# Fitting a minibinder to holo-[acyl-carrier-protein] synthase

How can one small protein complement a surface that mixes oily side chains, charges of both signs and exposed backbone? This site on holo-[acyl-carrier-protein] synthase from Egibacter rhizosphaerae presents all three, across helices, a strand and a glycine-rich loop.

Target sequence: MVGVGVDAIEIVRVRLALARTPSLVERLWTAAEGVHCTAPDGDLRVGSLATRFAAKEAVAKALGSGFHGFGFTDVEVVANADGKPEVVLHAGAAARAEEEGIARVHLSLSRTRDLALAQAVAVGAPR

Starting binder, 64 residues: MEEEFTEEEIEQMREAAREFKKDLPNVNAKSAYLKYYILYGNDKHPEEDMEAEFKKVFEEVEKE

Predicted complex (target, then binder):
């Protein structure tokens, strides 16, 4: 195991920030994440955005570099075929993972009504 | 007048910057600001003013 990160965020903090500053959607989340976290009626799934915010923080911690040479949109959360969240690293985040010898990043998301949590485990290639 | 940051607000920014740097020593100013805004942002100041002040404080903390 190369690194571990955990983060939690109050969902209301994300809701209030997005209400004040809607442009945050494009600044903190990828276009694909924004689409995924938008309900059919156009309302944002703020809890889902909050878990993804926590995920990006957790991943940055697990990489050991933090947001160094990359930003929030370079860490993308996608759902696999079974709906399980997975991490895709882009640009500078992918470069940092390679520099640190990280082959995979595992992700677990959870939330209550009030709190979004994420844990990330960065692992190297098997020897 | 409304645009001036109180000493308490500036100290909050300083403490946040120190905590973020403790967790992630190499975090860049833009990402640190976005984290700060999510965690502590409010409507007492225009967002662009909060960004400018936070980045100024963050640079000061980096010199510590």
């Amino acid at each position: 195991m190369v690194g571990v990160g955990v983060d939690a965020i109050e969902i209301v903090r994300v809701r209030l920030a997005l209400a004040r500053t809607p442009s945050l959607v494009e600044r903190l989340w990828t276009a694909a994440e924004g689409v995924h976290c938008t309900a059919p009626d156009g309302d944002l799934r703020v809890g889902s955005l909050a878990t993804r915010f926590a995920a990006k923080e957790a991943v940055a911690k697990a990489l050991g570099s933090g947001f160094h040479g990359f930003g929030f949109t370079d860490v993308e959360v996608v759902a696999n075929a079974d709906g399980k969240p997975e991490v895709v690293l882009h640009a500078g985040a992918a470069a940092r993972a390679e520099e640190e010898g990280i082959a995979r990043v595992h992700l677990s998301l959870s939330r209550t009504r009030d709190l979004a949590l994420a844990q990330a485990v960065a692992v190297g290639a098997p020897r | 007048m409304e645009e001036e940051f109180t000493e308490e607000e500036i100290e909050q920014m300083r403490e946040a910057a120190r905590e973020f740097k403790k967790d992630l020593p190499n975090v860049n100013a833009k990402s640190a600001y976005l984290k700060y805004y999510i965690l502590y942002g409010n409507d007492k100041h225009p967002e662009e003013d909060m960004e400018a002040e936070f980045k100024k404080v963050f640079e000061e903390v980096e010199k510590e």

Every effect described here is judged from a modelled interface, so structures and outcomes alike are computed, not measured. Each variant mutates the incumbent, the best binder so far, and is compared with it.

## Helix 2 and the hydrophobic patch

Q: What does I38Q, in the binder's second helix, do?

A: It is predicted to weaken binding greatly. Binder I38 rests against target I9, L28 and F53, and its backbone hydrogen-bonds to target R13. With glutamine, the binder cannot be placed reliably, probably because a polar amide suits these hydrocarbon surroundings poorly.

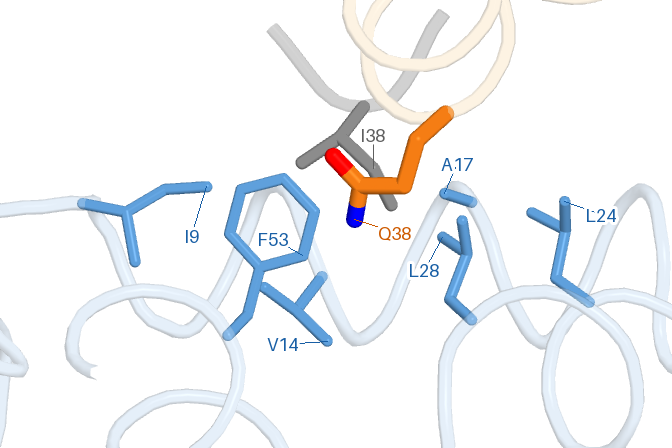
I38Q is shown near target I9, L28 and F53, with the old side chain gray, the new one orange and target residues blue. The close-ups each come from a single predicted structure, whose polar contacts are dashed; the discussion ignores those that don't recur across predictions.

Q: How do L34M and I38R, a helical turn apart, fare together?

A: The pair underperforms badly in silico. Binder L34 normally meets target L28 and F72, beside the patch that binder I38 covers, but this variant has no dependable bound arrangement. Burying arginine's charge is a plausible cause, though methionine may share the blame.

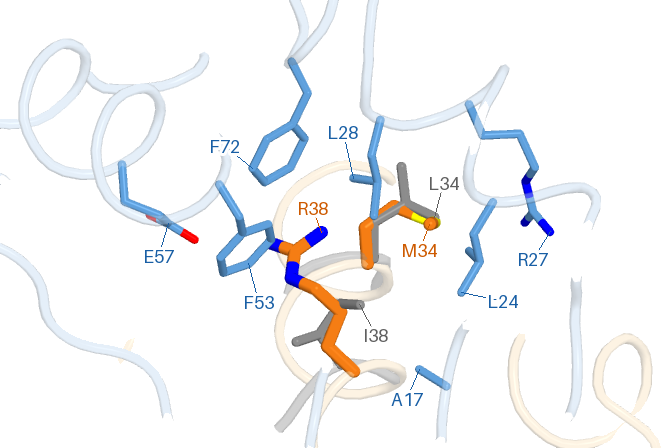
I38R and L34M are overlaid on the earlier design's pose, near target L28, F53 and F72.

Q: What about L39P, late in helix 2, with N42S in the following loop?

A: The result is a predicted loss. Proline still touches target I9 but lacks leucine's backbone hydrogen bond to target R13, while either residue at 42 only grazes target R20. Contacts with target A60, F67 and F72 also thin out. Proline may distort the helix, although it is not tested alone.

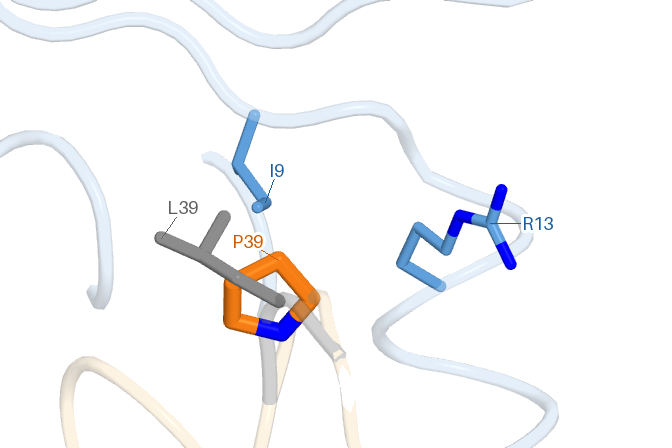
L39P is shown with target I9 and R13.

## The loop between helices 1 and 2

Q: What follows from N26G in this binder loop?

A: It is predicted to strengthen binding and becomes the incumbent. Asparagine lay against target H68 and bonded to it through its backbone. Glycine instead makes a backbone-to-backbone hydrogen bond with target S65, perhaps because it can adopt angles that other residues resist. Binder Y37 also gains target A17, while binder N28 loses its backbone pairing with target F67.

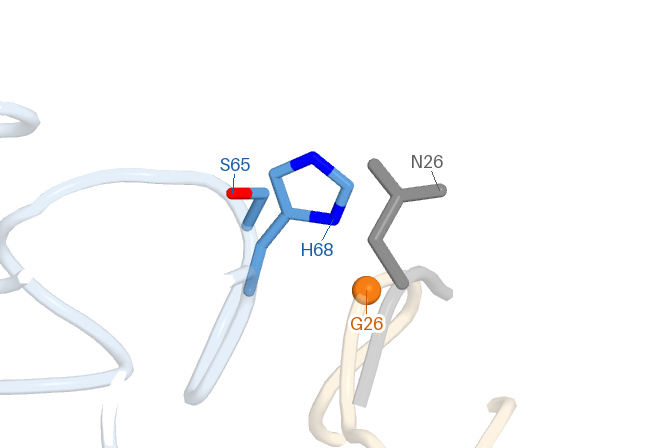
N26G is shown with target S65 and H68.

Q: How does the neighbouring mutation P25Y compare?

A: It brings a large predicted loss. Proline has no lasting target contact, and tyrosine merely brushes target S65 and G66. Binder N28 regains its backbone pairing, but binder G26 loses its own, and binder L24 leaves target A60 and F67. Proline's rigid ring may serve to shape the loop.

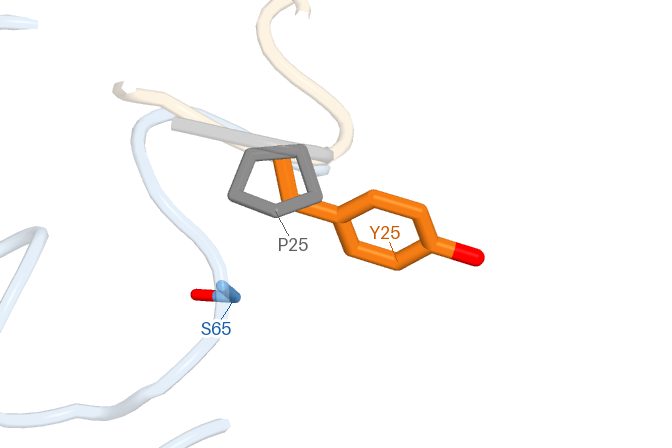
P25Y is shown beside target S65.

Q: What happens with D23N, at the end of helix 1, plus G26W?

A: Predicted binding is much weaker. Residue 23 only skims target K61 in either form. Tryptophan lies against target S65 and H68, but glycine's backbone bond to S65 is gone. Added bulk seems a poor substitute for that bond, though the charge removed at 23 may also matter.

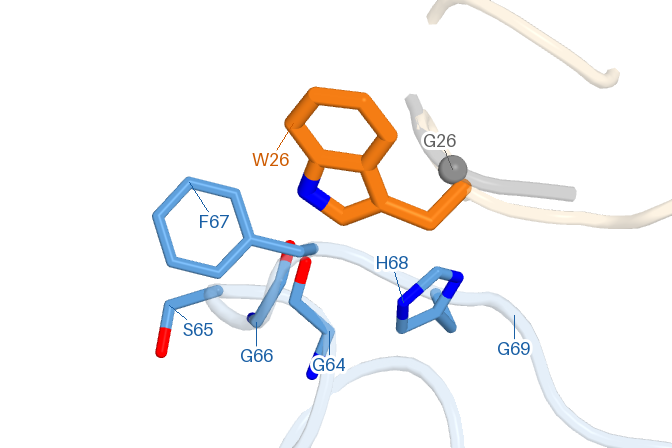
G26W is shown along the target loop from G64 to G69.

## The flanks of helix 2

Q: What comes of K35H, I38L and Y40I in helix 2, with G41S just beyond?

A: The variant underperforms severely in silico. In the incumbent, K35 forms a salt bridge with target E57, I38 covers the hydrophobic patch, Y40 grazes target R13, and the G41 backbone bonds to target R20. No trustworthy placement emerges afterwards, so the loss cannot be assigned to one mutation.

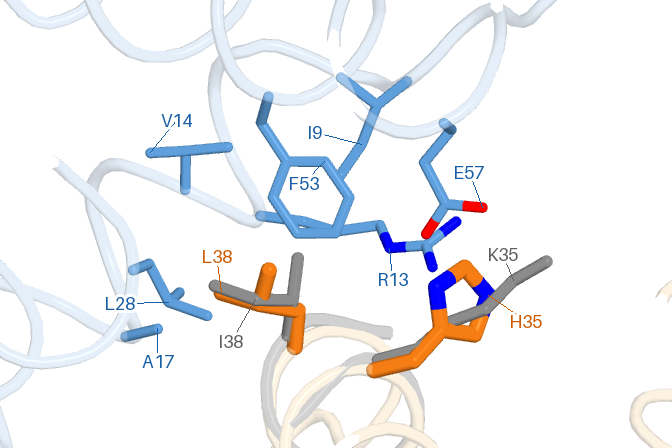
I38L and K35H are shown with target I9, L28, F53 and E57.

Q: What is the effect of Y40E alone?

A: It is predicted to weaken binding. Tyrosine's marginal touch on target R13 gives way to no persistent contact, so the acid finds no steady salt bridge with that arginine. So small a contact change does not readily explain the result.

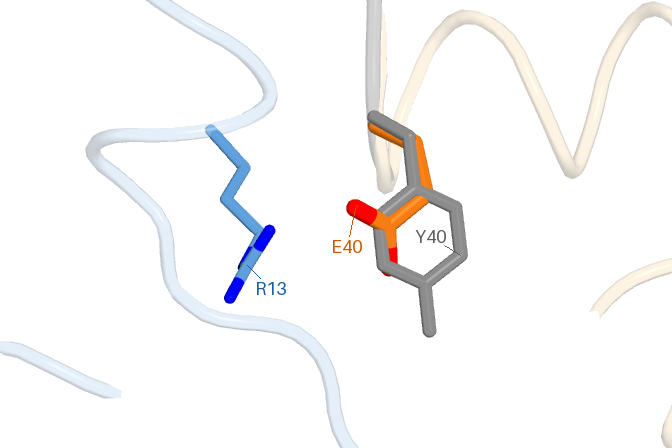
Y40E is shown beside target R13.

Q: How does helix 2 respond to S31E with Y37L?

A: This pair gives a predicted loss. Tyrosine hydrogen-bonds to target R20 and T21 and contacts target A17, T21 and L24; leucine, with no hydroxyl, keeps only target L24. Residue 31 shifts from target F67 and F72 to G71 and F72, bonding to the latter's backbone, while binder N28 loses its bonds to target F67 and F70. Either set of lost hydrogen bonds could be responsible.

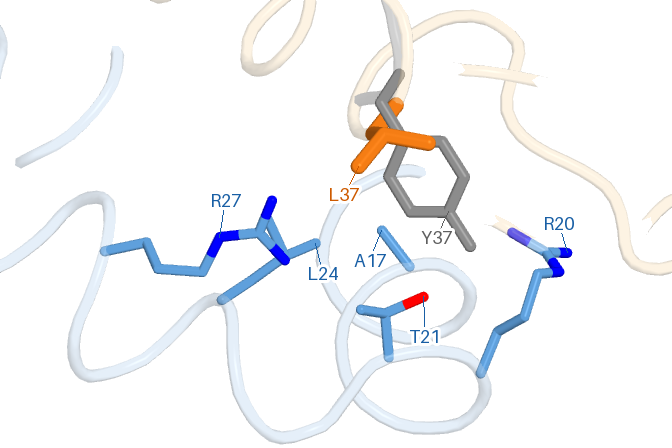
Y37L is shown with target A17, R20, T21 and L24.

## Contacts with the target's loop and strand

Q: What results from binder L24M in the loop and L39W in helix 2?

A: The variant outperforms the incumbent in silico, and both mutations carry forward. Methionine keeps target K61, G66 and F67 but gives up A60. Tryptophan retains target I9 and the backbone bond to target R13, and now also lies against that arginine, a common partner for aromatic rings. Binder P25 reaches target S65, and binder N28 recovers its backbone pairing. Neither mutation can take sole credit.

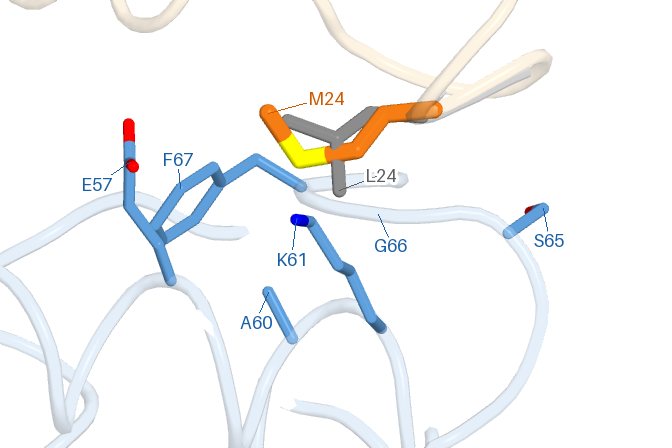
Binder L24M is shown with target A60, K61, G66 and F67.

Q: What does N28Y do in the loop leading into helix 2?

A: Modelled binding weakens sharply. Asparagine's side chain hydrogen-bonds to the backbone of target F67 and F70. Tyrosine keeps the main-chain pairing with F67, but its ring moves to target H68 and G69, bonding to the G69 backbone. The short amide apparently fits this loop better.

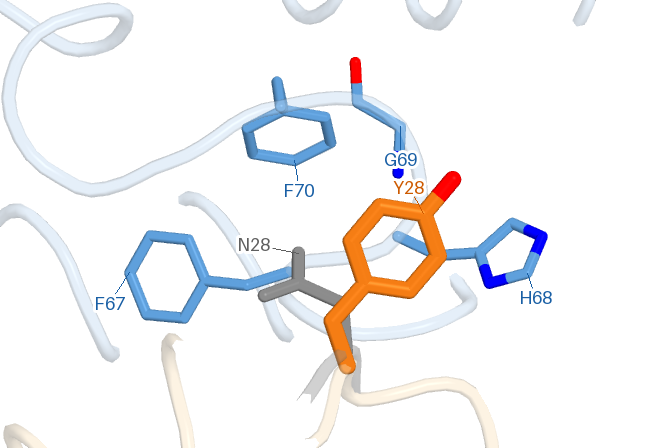
N28Y is shown with target F67, H68, G69 and F70.

Q: And the loop mutations M24A, V27L and N28Q, with Y33I in helix 2?

A: Together they produce a large predicted loss. Alanine surrenders most of methionine's packing, and glutamine bonds to the backbone of target G69 in place of asparagine's side-chain partners. Leucine keeps target F67 and adds a backbone bond to target S65, while residue 33 loses a faint touch on target R27. The changes at 24 and 28 are plausible causes, but neither is isolated.

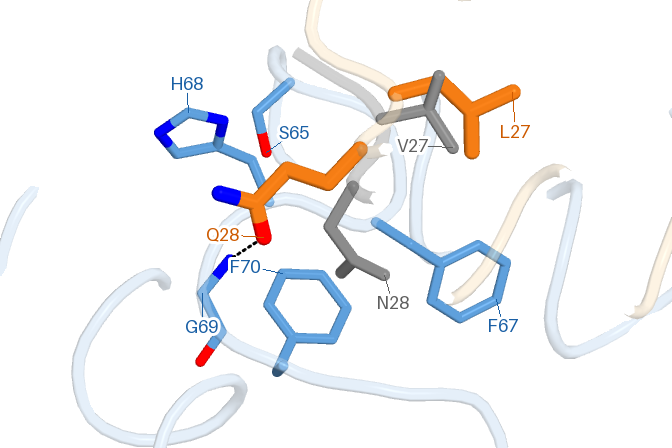
N28Q and V27L are shown with target S65, F67, H68 and G69.

## The inner face of helix 2 and its adjoining loops

Q: How does L34V, in the middle of helix 2, fare?

A: It underperforms by a wide margin in silico. Valine retains target L28 and F72 and even adds F53, but binder P25, G26 and V27 lose their holds on the target loop. Binder K35 gains a salt bridge to target D7 while nearing the like-charged target K61. The shorter, branched side chain may shift how the whole binder sits.

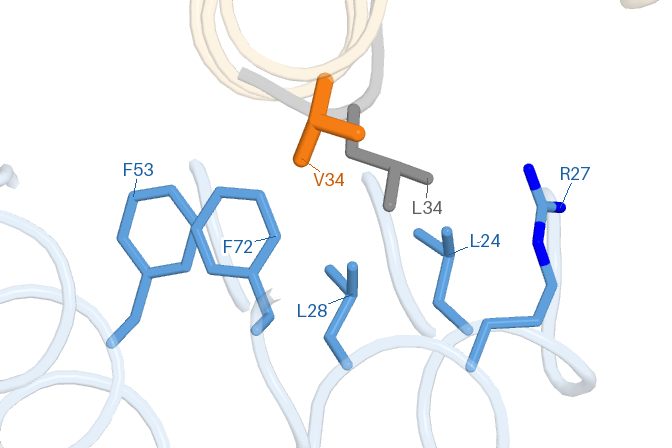
L34V is shown with target L28, F53 and F72.

Q: What happens when N28S accompanies K35R?

A: Binding is predicted to weaken. Serine loses asparagine's side-chain bonds to target F67 and F70. Arginine preserves the salt bridge to target E57 and adds one to D7, but approaches the positive target K61. Binder P25, V27 and S31 also shed contacts, so losses along the target loop may outweigh the added ion pair.

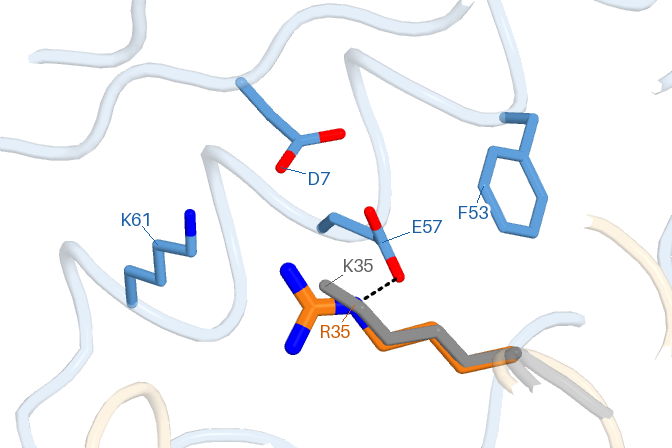
K35R is shown with target D7, E57 and K61.

Q: What about L34M combined with G41Y, just past helix 2?

A: The predicted loss is large. Methionine adds target R27 to leucine's contacts, and tyrosine leans on target R20 in place of glycine's backbone hydrogen bond. Binder D43 gains a salt bridge to R20, but binder W39 no longer lies against target R13. Glycine may suit the helix exit, though the mutations' effects cannot be separated.

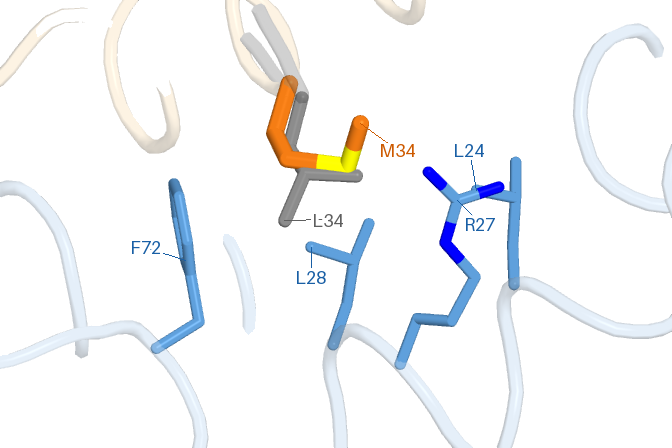
L34M is shown with target R27, L28 and F72.

Q: What does the loop mutation N28A do by itself?

A: It is predicted to weaken binding substantially. The main-chain pairing with target F67 survives, but a methyl group cannot hydrogen-bond to the backbone of target F67 and F70. Binder P25 and V27 lose their packing too. As with tyrosine, glutamine and serine, the result suggests that asparagine's amide anchors the loop.

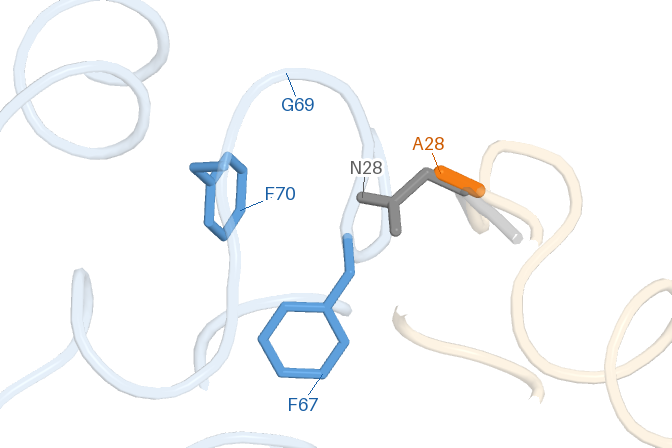
N28A is shown with target F67, G69 and F70.

Q: What comes of E3K near the N-terminus, D23E in helix 1, V27I in the loop and I38V in helix 2?

A: The combination is a predicted gain and becomes the incumbent. Aspartate 23 has no steady contact by this stage, whereas the longer glutamate forms a salt bridge with target K61, despite nearing the acidic target D7. Isoleucine 27 keeps target F67. Valine 38 keeps target F53 and trades I9 and L28 for V14, while binder W39 spreads onto target A8 and F53. Residue 3 makes no lasting contact either way. The salt bridge and repacking may both help, but neither is tested separately.

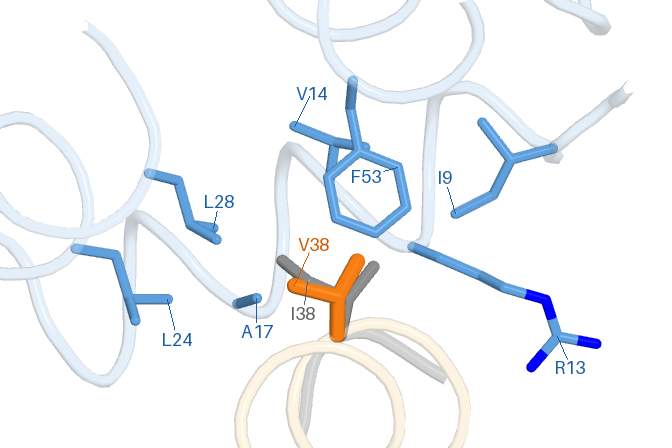
I38V is shown with target I9, V14, L28 and F53.

## The whole interface

The best design carries E3K, D23E, L24M, N26G, V27I, I38V and L39W. It far outperforms the start in silico, and its interface is confidently predicted.

Final sequence: MEKEFTEEEIEQMREAAREFKKEMPGINAKSAYLKYYVWYGNDKHPEEDMEAEFKKVFEEVEKE

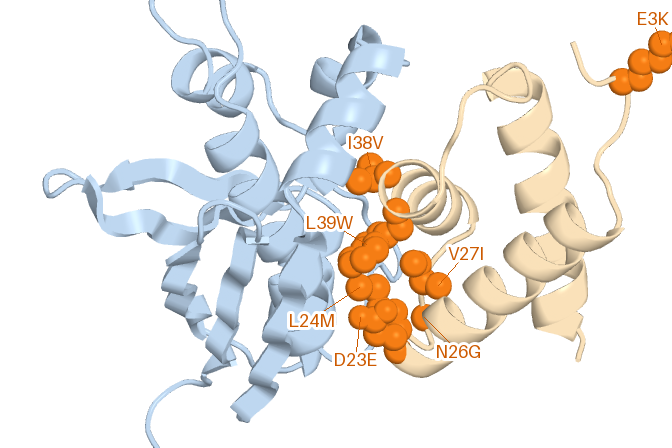
The final complex shows the target in pale blue and the binder in pale orange, with side chains that differ from the start as orange spheres.

The predictions favor a hydrophobic face on binder helix 2: leucine at 34 against target L28 and F72, valine or isoleucine at 38 against target F53, and tryptophan at 39 over target I9 and R13. Polar partners surround it, with binder K35, Y37 and E23 meeting target E57, R20 and K61 respectively, and binder E47 pairing with target R27.

Along the target's glycine-rich loop, they favor precise backbone recognition, with proline at binder position 25, glycine at 26 and asparagine at 28, supported by nonpolar side chains at 24 and 27. The preferences at 25, 26, 28 and 34 rest on single mutations, whereas E23, M24, I27, V38 and W39 are supported only in combination.

The predictions argue against a polar side chain at 38, valine at 34, glutamate at 40 and replacing N28, and more tentatively against proline at 39 or replacing Y37 or G41. Extra contacts alone are a poor guide, since several variants gain them while losing hydrogen bonds to the target's loop, and are predicted to bind more weakly.